# Recognition of a Strand-Rich Face in a DUF6265 Domain

The surface covered here is built mostly from strands, with a few loops at its edge. Aromatic and aliphatic side chains give it a greasy middle, while acids, a lysine and exposed polar groups ring the periphery. The target is the DUF6265 domain-containing protein from *Flavobacterium aquatile*, and the binder is a 94-residue helical miniprotein. Structures and outcomes alike are computed, not measured, and real binding may differ.

Target sequence: MFILFSILQSCKNKSQIEEANWFIGDWENASDEGSFREIWTKKNDSVYSGLSIVVIEQDTVFYENVSLEQKNDSVFYNVSVKGQNKDQAVSFYLTSSDNDKLVFENPNHDYPSKITYSKVSKDSIVAEIFGLKDGKKITESFPMSRKQ

Starting binder sequence: MKKKKVVFAFTLFAIIIKALKFSDEELRKLRKEYGGPTVLGTFLIAMMKKSKNPELKKKLAALIRKAKTGEEDDELIEEFIEYRKELKKELKRR

Structure prediction before any mutation:
Amino acid sequence: MFILFSILQSCKNKSQIEEANWFIGDWENASDEGSFREIWTKKNDSVYSGLSIVVIEQDTVFYENVSLEQKNDSVFYNVSVKGQNKDQAVSFYLTSSDNDKLVFENPNHDYPSKITYSKVSKDSIVAEIFGLKDGKKITESFPMSRKQ
Amino acid sequence: MKKKKVVFAFTLFAIIIKALKFSDEELRKLRKEYGGPTVLGTFLIAMMKKSKNPELKKKLAALIRKAKTGEEDDELIEEFIEYRKELKKELKRR
């Protein structure tokens, strides 16, 4: 085995954003009142782009841009909405990851202050948001199925 | 004035699926917490899409325009509560 091959394998082992490869797809949580849709695509080796959409009666009524961005050894989950926060993103950084769960945190944000994505199967994930609301711990869960 | 919160799509969705189920007092509290046009405007759009009554739709459209100004107005939330009551009556008839 060549030394160059071993060096490339070592560099590859540091890419944390690849633990989010299962995000890629079109995901939906549907209810009688409306649905939530999240669409993730790989933009390049260090950036995954996403769109989070709230749908009522087949029309989009709200959307936000999301992204995963690897900078050096850190992965950031970025959320931005046109017209809010001077169009600047609120960023959460990856604090824990494994094959089935990614945890993103921003301690400077009350709610949410933590966002997690859990893989249940190839076609089923759960997004959860956590934080403090009026001093109380609040959790909201959003199971999502892959749309075909 | 409190620092304005960025409205996350997850948070908005959790609130919207409960929009017709909140008490009037819970709605007043939500308005104070989420000032500006995003939450209230989205509720109003959702209500307008569910209504088949053209007069109620006109009232909701006018209130959507008021909500876009971003003003904190006690009259604005009370009009919303009134129109939500009208929509609930309409949906019961179906």

In the starting model, the binder's first helix crosses the greasy middle. Its F10 and F13 lie among target residues that include F36 and F142, and L12 rests on target F62. Ahead of the helix, binder V6 and F8 meet target V90, and F8 also reaches F92. At the rim, binder E33 pairs with target K133, K29 with D134, and K49 with D59. Each variant below is compared with the running best, the strongest predicted design up to that point.

## 1. L12H + I17E

It seems that the L12H + I17E variant binds the target far less strongly than the running best, by prediction, so the starting design stands. Before the change, binder L12 sits against target F62 and binder I17 against target E33. Afterwards the model settles on no reliable placement for either new side chain. A likely reason is that histidine suits a greasy neighbor poorly and a glutamate at 17 brings negative charge towards an acid. The two effects cannot be separated.

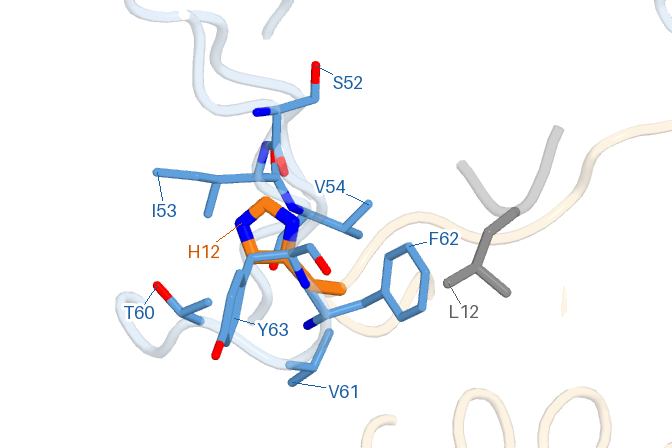
L12H on binder helix 1, laid onto the earlier pose, near target V54, V61 and F62; old side chain gray, new one orange, target residues blue. Throughout, dashed lines are the polar contacts of just the one model drawn; some don't hold up in repeat predictions, and the text doesn't count them.

## 2. F10L + K29M

With F10L + K29M, the binder appears, in the model, to bind the target about as tightly, and neither substitution is carried forward. Binder F10 touches target F36, Y117, A127, I129 and F142; L10 keeps F36, I129 and F142 but loses the other two. K29 gives up its salt bridge with target D134, and M29 finds no lasting partner. Leucine is smaller but still greasy, which may be why the pocket accepts it.

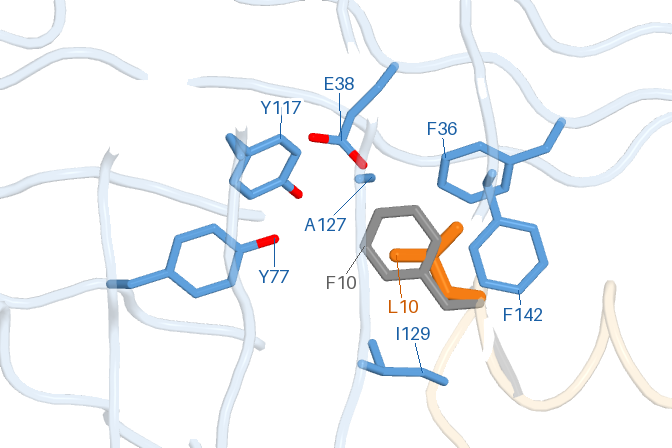
F10L on binder helix 1, among target F36, Y117, I129 and F142.

## 3. V6F + F10K

If V6F + F10K were made, binding of this binder to the target would probably be improved, and both substitutions enter the running best. V6 touches only target N85 and V90, whereas F6 spreads over V79, S80, V81, Q84, N85 and V90. At position 10, lysine keeps contact with F36, A127, I129 and F142, and adds a salt bridge with target E38 and hydrogen bonds to Y77 and Y117. The gain plausibly reflects a larger greasy contact at 6 and a matched charge at 10, though the shares are unknown.

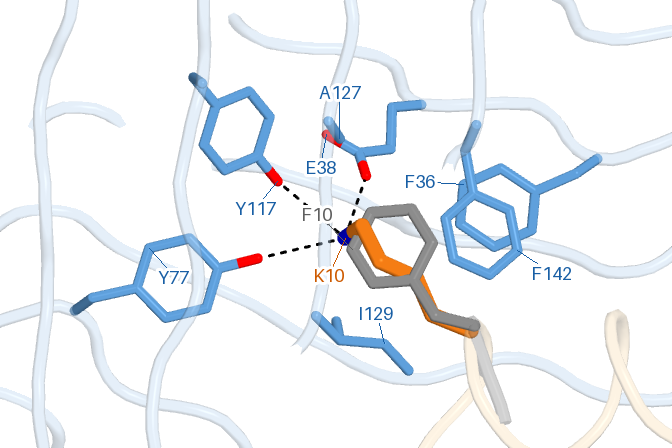
F10K on binder helix 1, near target E38, Y77 and Y117.

## 4. E33G + K50R

Introducing E33G + K50R into the binder is predicted to lower its affinity for the target, so the running best is unchanged. Binder E33 forms a salt bridge with target K133, and G33 has no side chain to replace it. Binder K50 hydrogen-bonds to the backbone of target D32 and lies against target E33; R50 turns up beside E57 instead. Binder Y34 gains contact with K133, but A9 loses S52 and T38 loses F62. Loss of the charge pair at 33 is a reasonable explanation, although K50R may contribute.

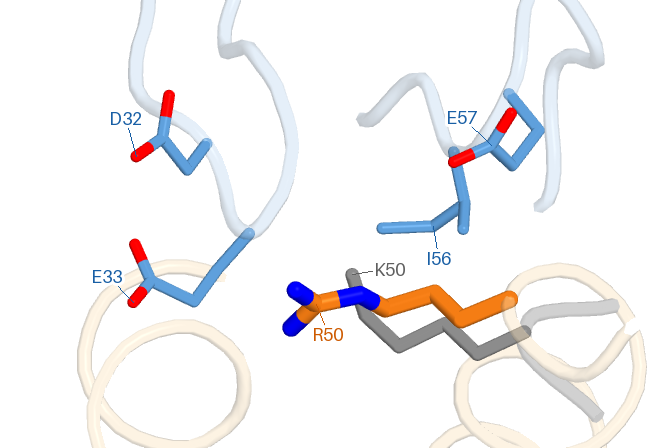
K50R on binder helix 3, near target D32, E33 and E57.

## 5. A14Y + K50S

It seems that the A14Y + K50S variant binds the target less strongly than the running best, as modelled, and it is set aside. Binder A14 already touches target E140 and F142. Y14 keeps both and adds a hydrogen bond to E140, so its own contacts do not account for the decline. Elsewhere, S50 loses K50's contacts with target D32 and E33, K10 loses its hydrogen bond to Y77, and K18 loses its salt bridge with E140, while I16 gains I56. Perhaps the bulk of tyrosine disturbs its neighbors, but K50S could equally be responsible.

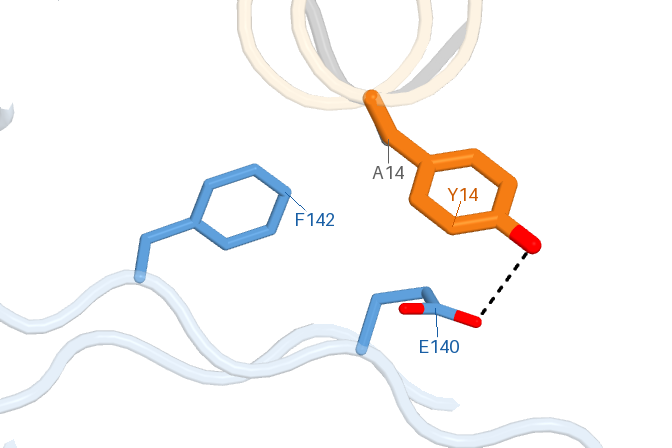
A14Y on binder helix 1, beside target E140 and F142.

## 6. I16R + T42V

With I16R + T42V, the binder appears, by prediction, to bind the target less tightly, and the running best stays as it was. Binder I16 makes only slight contact with target I56. R16 hydrogen-bonds to target S31 and to the backbone of target E33, while V42 adds I56 to T42's existing contact with V61. Binder V7 also gains contact with Q84, and the only listed loss is K49 against D59. These contacts, mostly gains, do not explain the result.

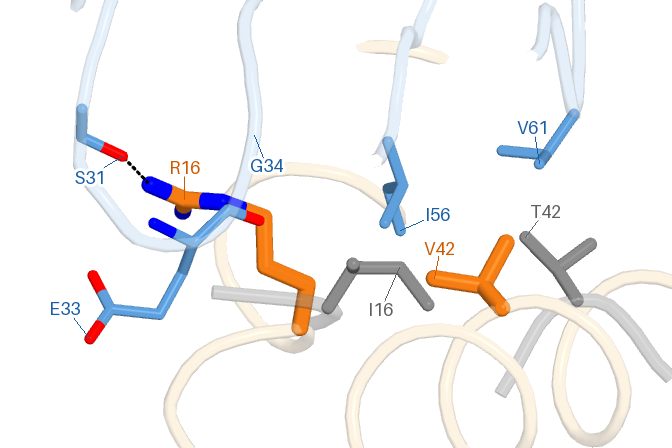
I16R and T42V on binder helices 1 and 3, near target S31, E33, I56 and V61.

## 7. F8S + K29S

If F8S + K29S were made, binding of this binder to the target would probably be compromised; neither substitution is kept. Binder F8 fills a region lined by target V79, V90, F92, H109 and P112. S8 leaves all five and comes only lightly near F62 and E64. S29 also drops K29's salt bridge with D134, and F6 loses N85. The likeliest cause is the exchange of a large aromatic group for a small polar one at 8, since losing the same salt bridge in K29M accompanied no clear change.

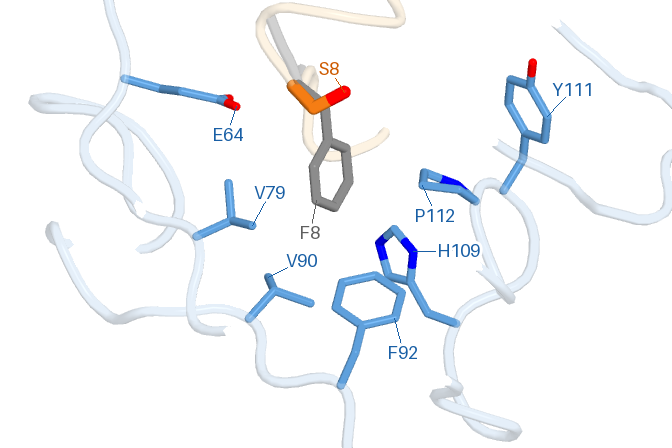
F8S in the binder's leading loop, near target V79, V90, F92 and P112.

## 8. T38W + K49W

Introducing T38W + K49W into the binder is predicted to keep its affinity for the target about the same, and the running best is retained. Binder T38 touches target F62; W38 keeps that contact and extends to G83 and Q84. At 49, tryptophan still covers target I56, E57 and D59, exchanging lysine's salt bridge with D59 for a hydrogen bond. The added aromatic surface may do no more than offset the lost charge pair.

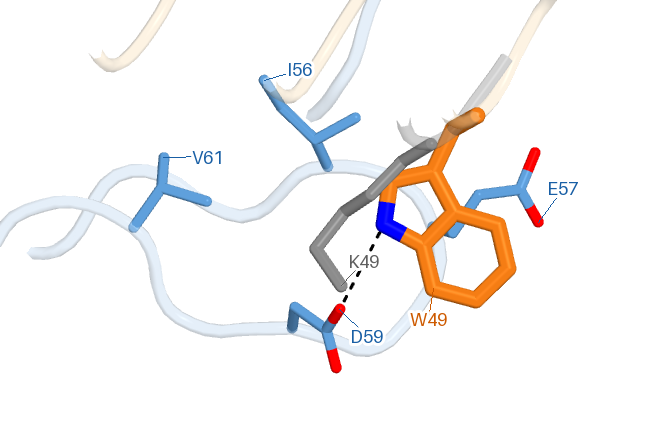
K49W on binder helix 3, near target I56, E57 and D59.

## 9. K18Y + E33S

It seems that the K18Y + E33S variant binds the target less strongly than the running best, in the model's estimate, so it is not adopted. Two salt bridges disappear: binder K18 with target E140, and binder E33 with target K133. Y18 and S33 remain near those partners but make only faint contact. Neutral side chains cannot replace the opposite charges, which probably explains the decline, though the pair does not show which loss matters more.

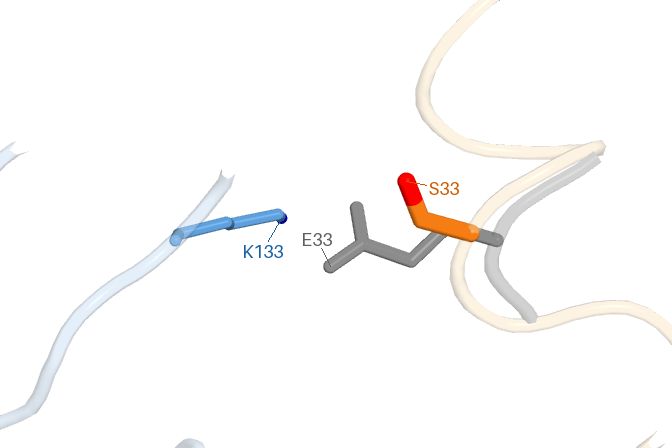
E33S on binder helix 2, facing target K133.

## 10. I17R + A46V

With I17R + A46V, the binder appears, as computed, to bind the target more tightly, and both substitutions join the running best. I17 touches only target E33. R17 instead forms a salt bridge with target E140, hydrogen-bonds to the backbone of S141 and lies against F142. V46 keeps A46's contact with I56 and adds target E33, while nearby I45 also reaches I56. T42 loses V61 and K49 loses its packing against D59. Positive charge beside an acid is a plausible source of the gain, with some help possible from the larger aliphatic group at 46.

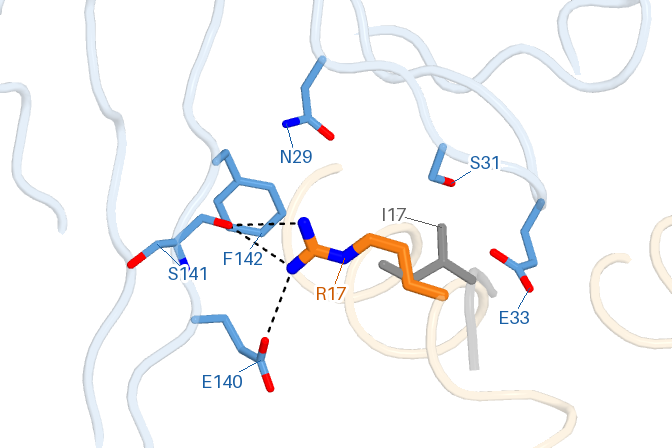
I17R on binder helix 1, near target E33, E140, S141 and F142.

## 11. V7S + K10T

If V7S + K10T were made, binding of this binder to the target would probably be severely compromised, and the running best remains in place. S7 keeps both contacts of V7: the touch on target F62 and the hydrogen bond from the binder's backbone to Q84. T10 still meets F36, I129 and F142, but loses K10's salt bridge with E38 and its hydrogen bonds to Y77 and Y117. Binder K5 also loses a salt bridge with D110. The missing polar partners of K10 are the clearest likely cause, but V7S is not cleared.

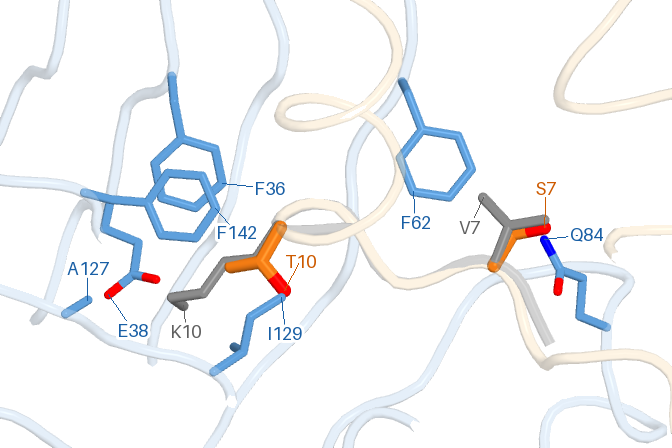
V7S and K10T at the start of the binder, near target E38, F62, Q84 and F142.

## 12. F13Y + K49A

Introducing F13Y + K49A into the binder is predicted to raise its affinity for the target, and both substitutions are carried forward. Y13 keeps F13's contacts with target S35, F36, V54 and F142, and adds hydrogen bonds to N29, through both its side chain and its backbone, and to S31. A49 gives up K49's salt bridges with E57 and D59, retaining only contact with E57. Tyrosine preserves the aromatic ring while adding a polar group, a likely advantage here; the loss of K49's charge pairs is evidently tolerated in this combination.

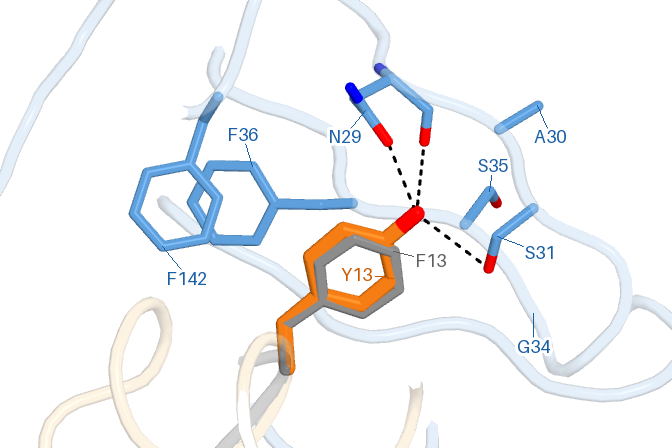
F13Y on binder helix 1, near target N29, S31, F36 and F142.

## 13. K29E + P37N

It seems that the K29E + P37N variant binds the target about as strongly as the running best, by prediction, so neither substitution is adopted. In the current model, neither K29 nor P37 has a lasting contact with the target, and neither do E29 and N37. With no partner gained or lost, little change is a reasonable outcome.

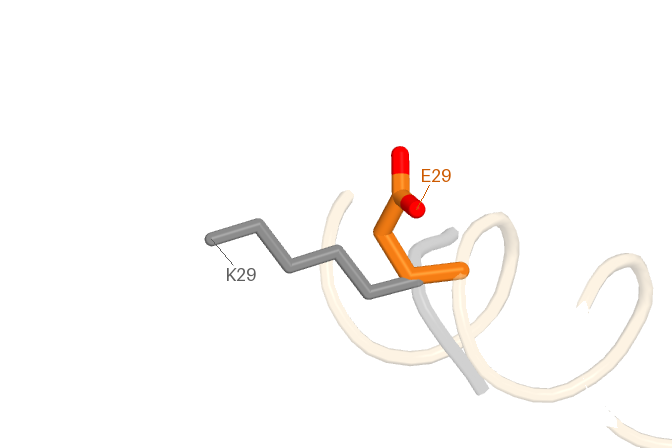
K29E on binder helix 2, with no target residue close enough to be drawn.

## 14. E33K + Y83L

With E33K + Y83L, the binder appears, in the model, to bind the target less tightly, leaving the running best unchanged. Binder E33 holds target K133 through a salt bridge. K33 makes only light contact with K133 and Y111. Binder residue 83 has no lasting contact with the target before or after. Replacing an attraction with two like charges is the probable reason, though Y83L could still act indirectly.

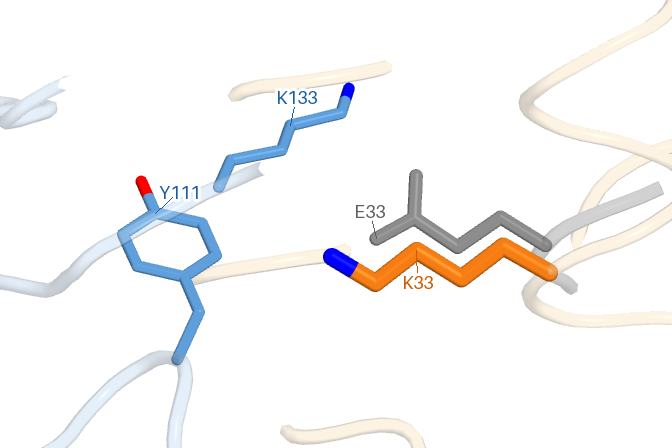
E33K on binder helix 2, near target Y111 and K133.

## 15. L30E + V46N

If L30E + V46N were made, binding of this binder to the target would probably be severely compromised, so the variant is dropped. E30 gains a salt bridge with target K133, which L30 only grazes. V46 touches target E33 and I56; N46 leaves I56 and hydrogen-bonds to the backbone of E33. Y13 gains a hydrogen bond to the backbone of G34, while R17 loses S31. Losing the greasy contact with I56 may hurt, but the contacts do not account for so large a drop.

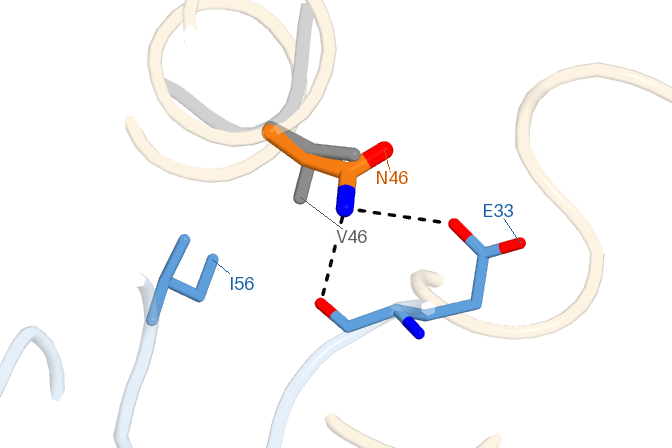
V46N on binder helix 3, near target E33 and I56.

## 16. I16Y + L30E

Introducing I16Y + L30E into the binder is predicted to lower its affinity for the target greatly, and the running best stands. Y16 keeps I16's contact with target I56 and adds target E33, including a hydrogen bond to its backbone. E30 has no lasting contact this time. Y13 shifts from N29 to G34, and binder L20 gains E33. The loss of Y13's bonds to N29 may contribute, but does not clearly explain the size of the effect.

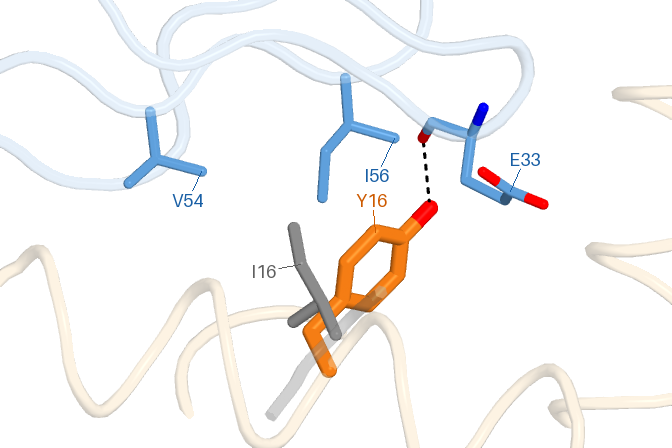
I16Y on binder helix 1, near target E33, V54 and I56.

## The final design and what this target wants

The overall best is the F13Y + K49A variant, which also carries V6F, F10K, I17R and A46V. It is predicted to bind far more strongly than the starting design.

Final binder sequence: MKKKKFVFAKTLYAIIRKALKFSDEELRKLRKEYGGPTVLGTFLIVMMAKSKNPELKKKLAALIRKAKTGEEDDELIEEFIEYRKELKKELKRR

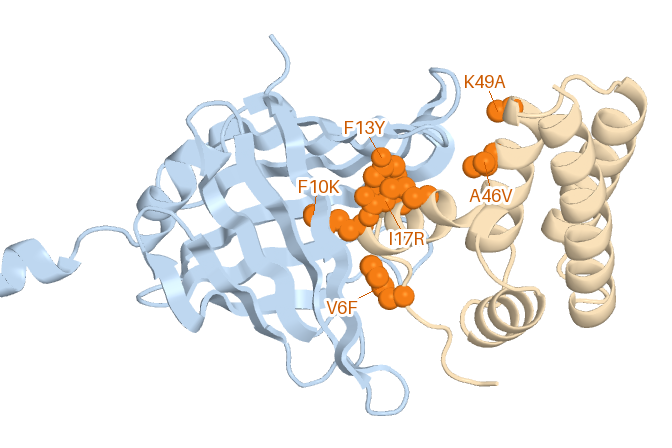
The whole final complex, with the target pale blue, the binder pale orange and the side chains that differ from the start shown as orange spheres.

The predictions favor a binder whose first helix, with the loop before it, carries most of the interface. Large aromatic groups suit positions 6 and 8, beside target V79 and V90. Position 10 accepts a greasy side chain, but lysine looks better because it also meets E38 and two tyrosines; threonine, tested alongside V7S, loses those partners. Position 13 appears to want an aromatic ring with a polar group, near N29 and S31. Position 12 is best left greasy against F62, as far as one paired test can show.

Charge should match the rim. The models favor arginine at 17 and lysine at 18, facing target E140, and glutamate at 33, facing target K133. Glycine, serine and lysine at 33 all appear in weaker variants, though always with a second substitution. An acid at 17 is best avoided.

Along the third helix, an aliphatic group at 46 fits beside I56, and lysine at 50 is the safer choice. Positions 29 and 49 tolerate varied side chains, so effort there promises little. Caution is wise at 14, 16 and 30: larger or polar replacements there accompany weaker predictions even when they add contacts. L30E appears in two of the steepest declines, but never alone, so its own cost remains uncertain. The broader lesson is that a new hydrogen bond is no guarantee of a better binder; the favored changes mostly keep the greasy contact and add a well-matched partner to it.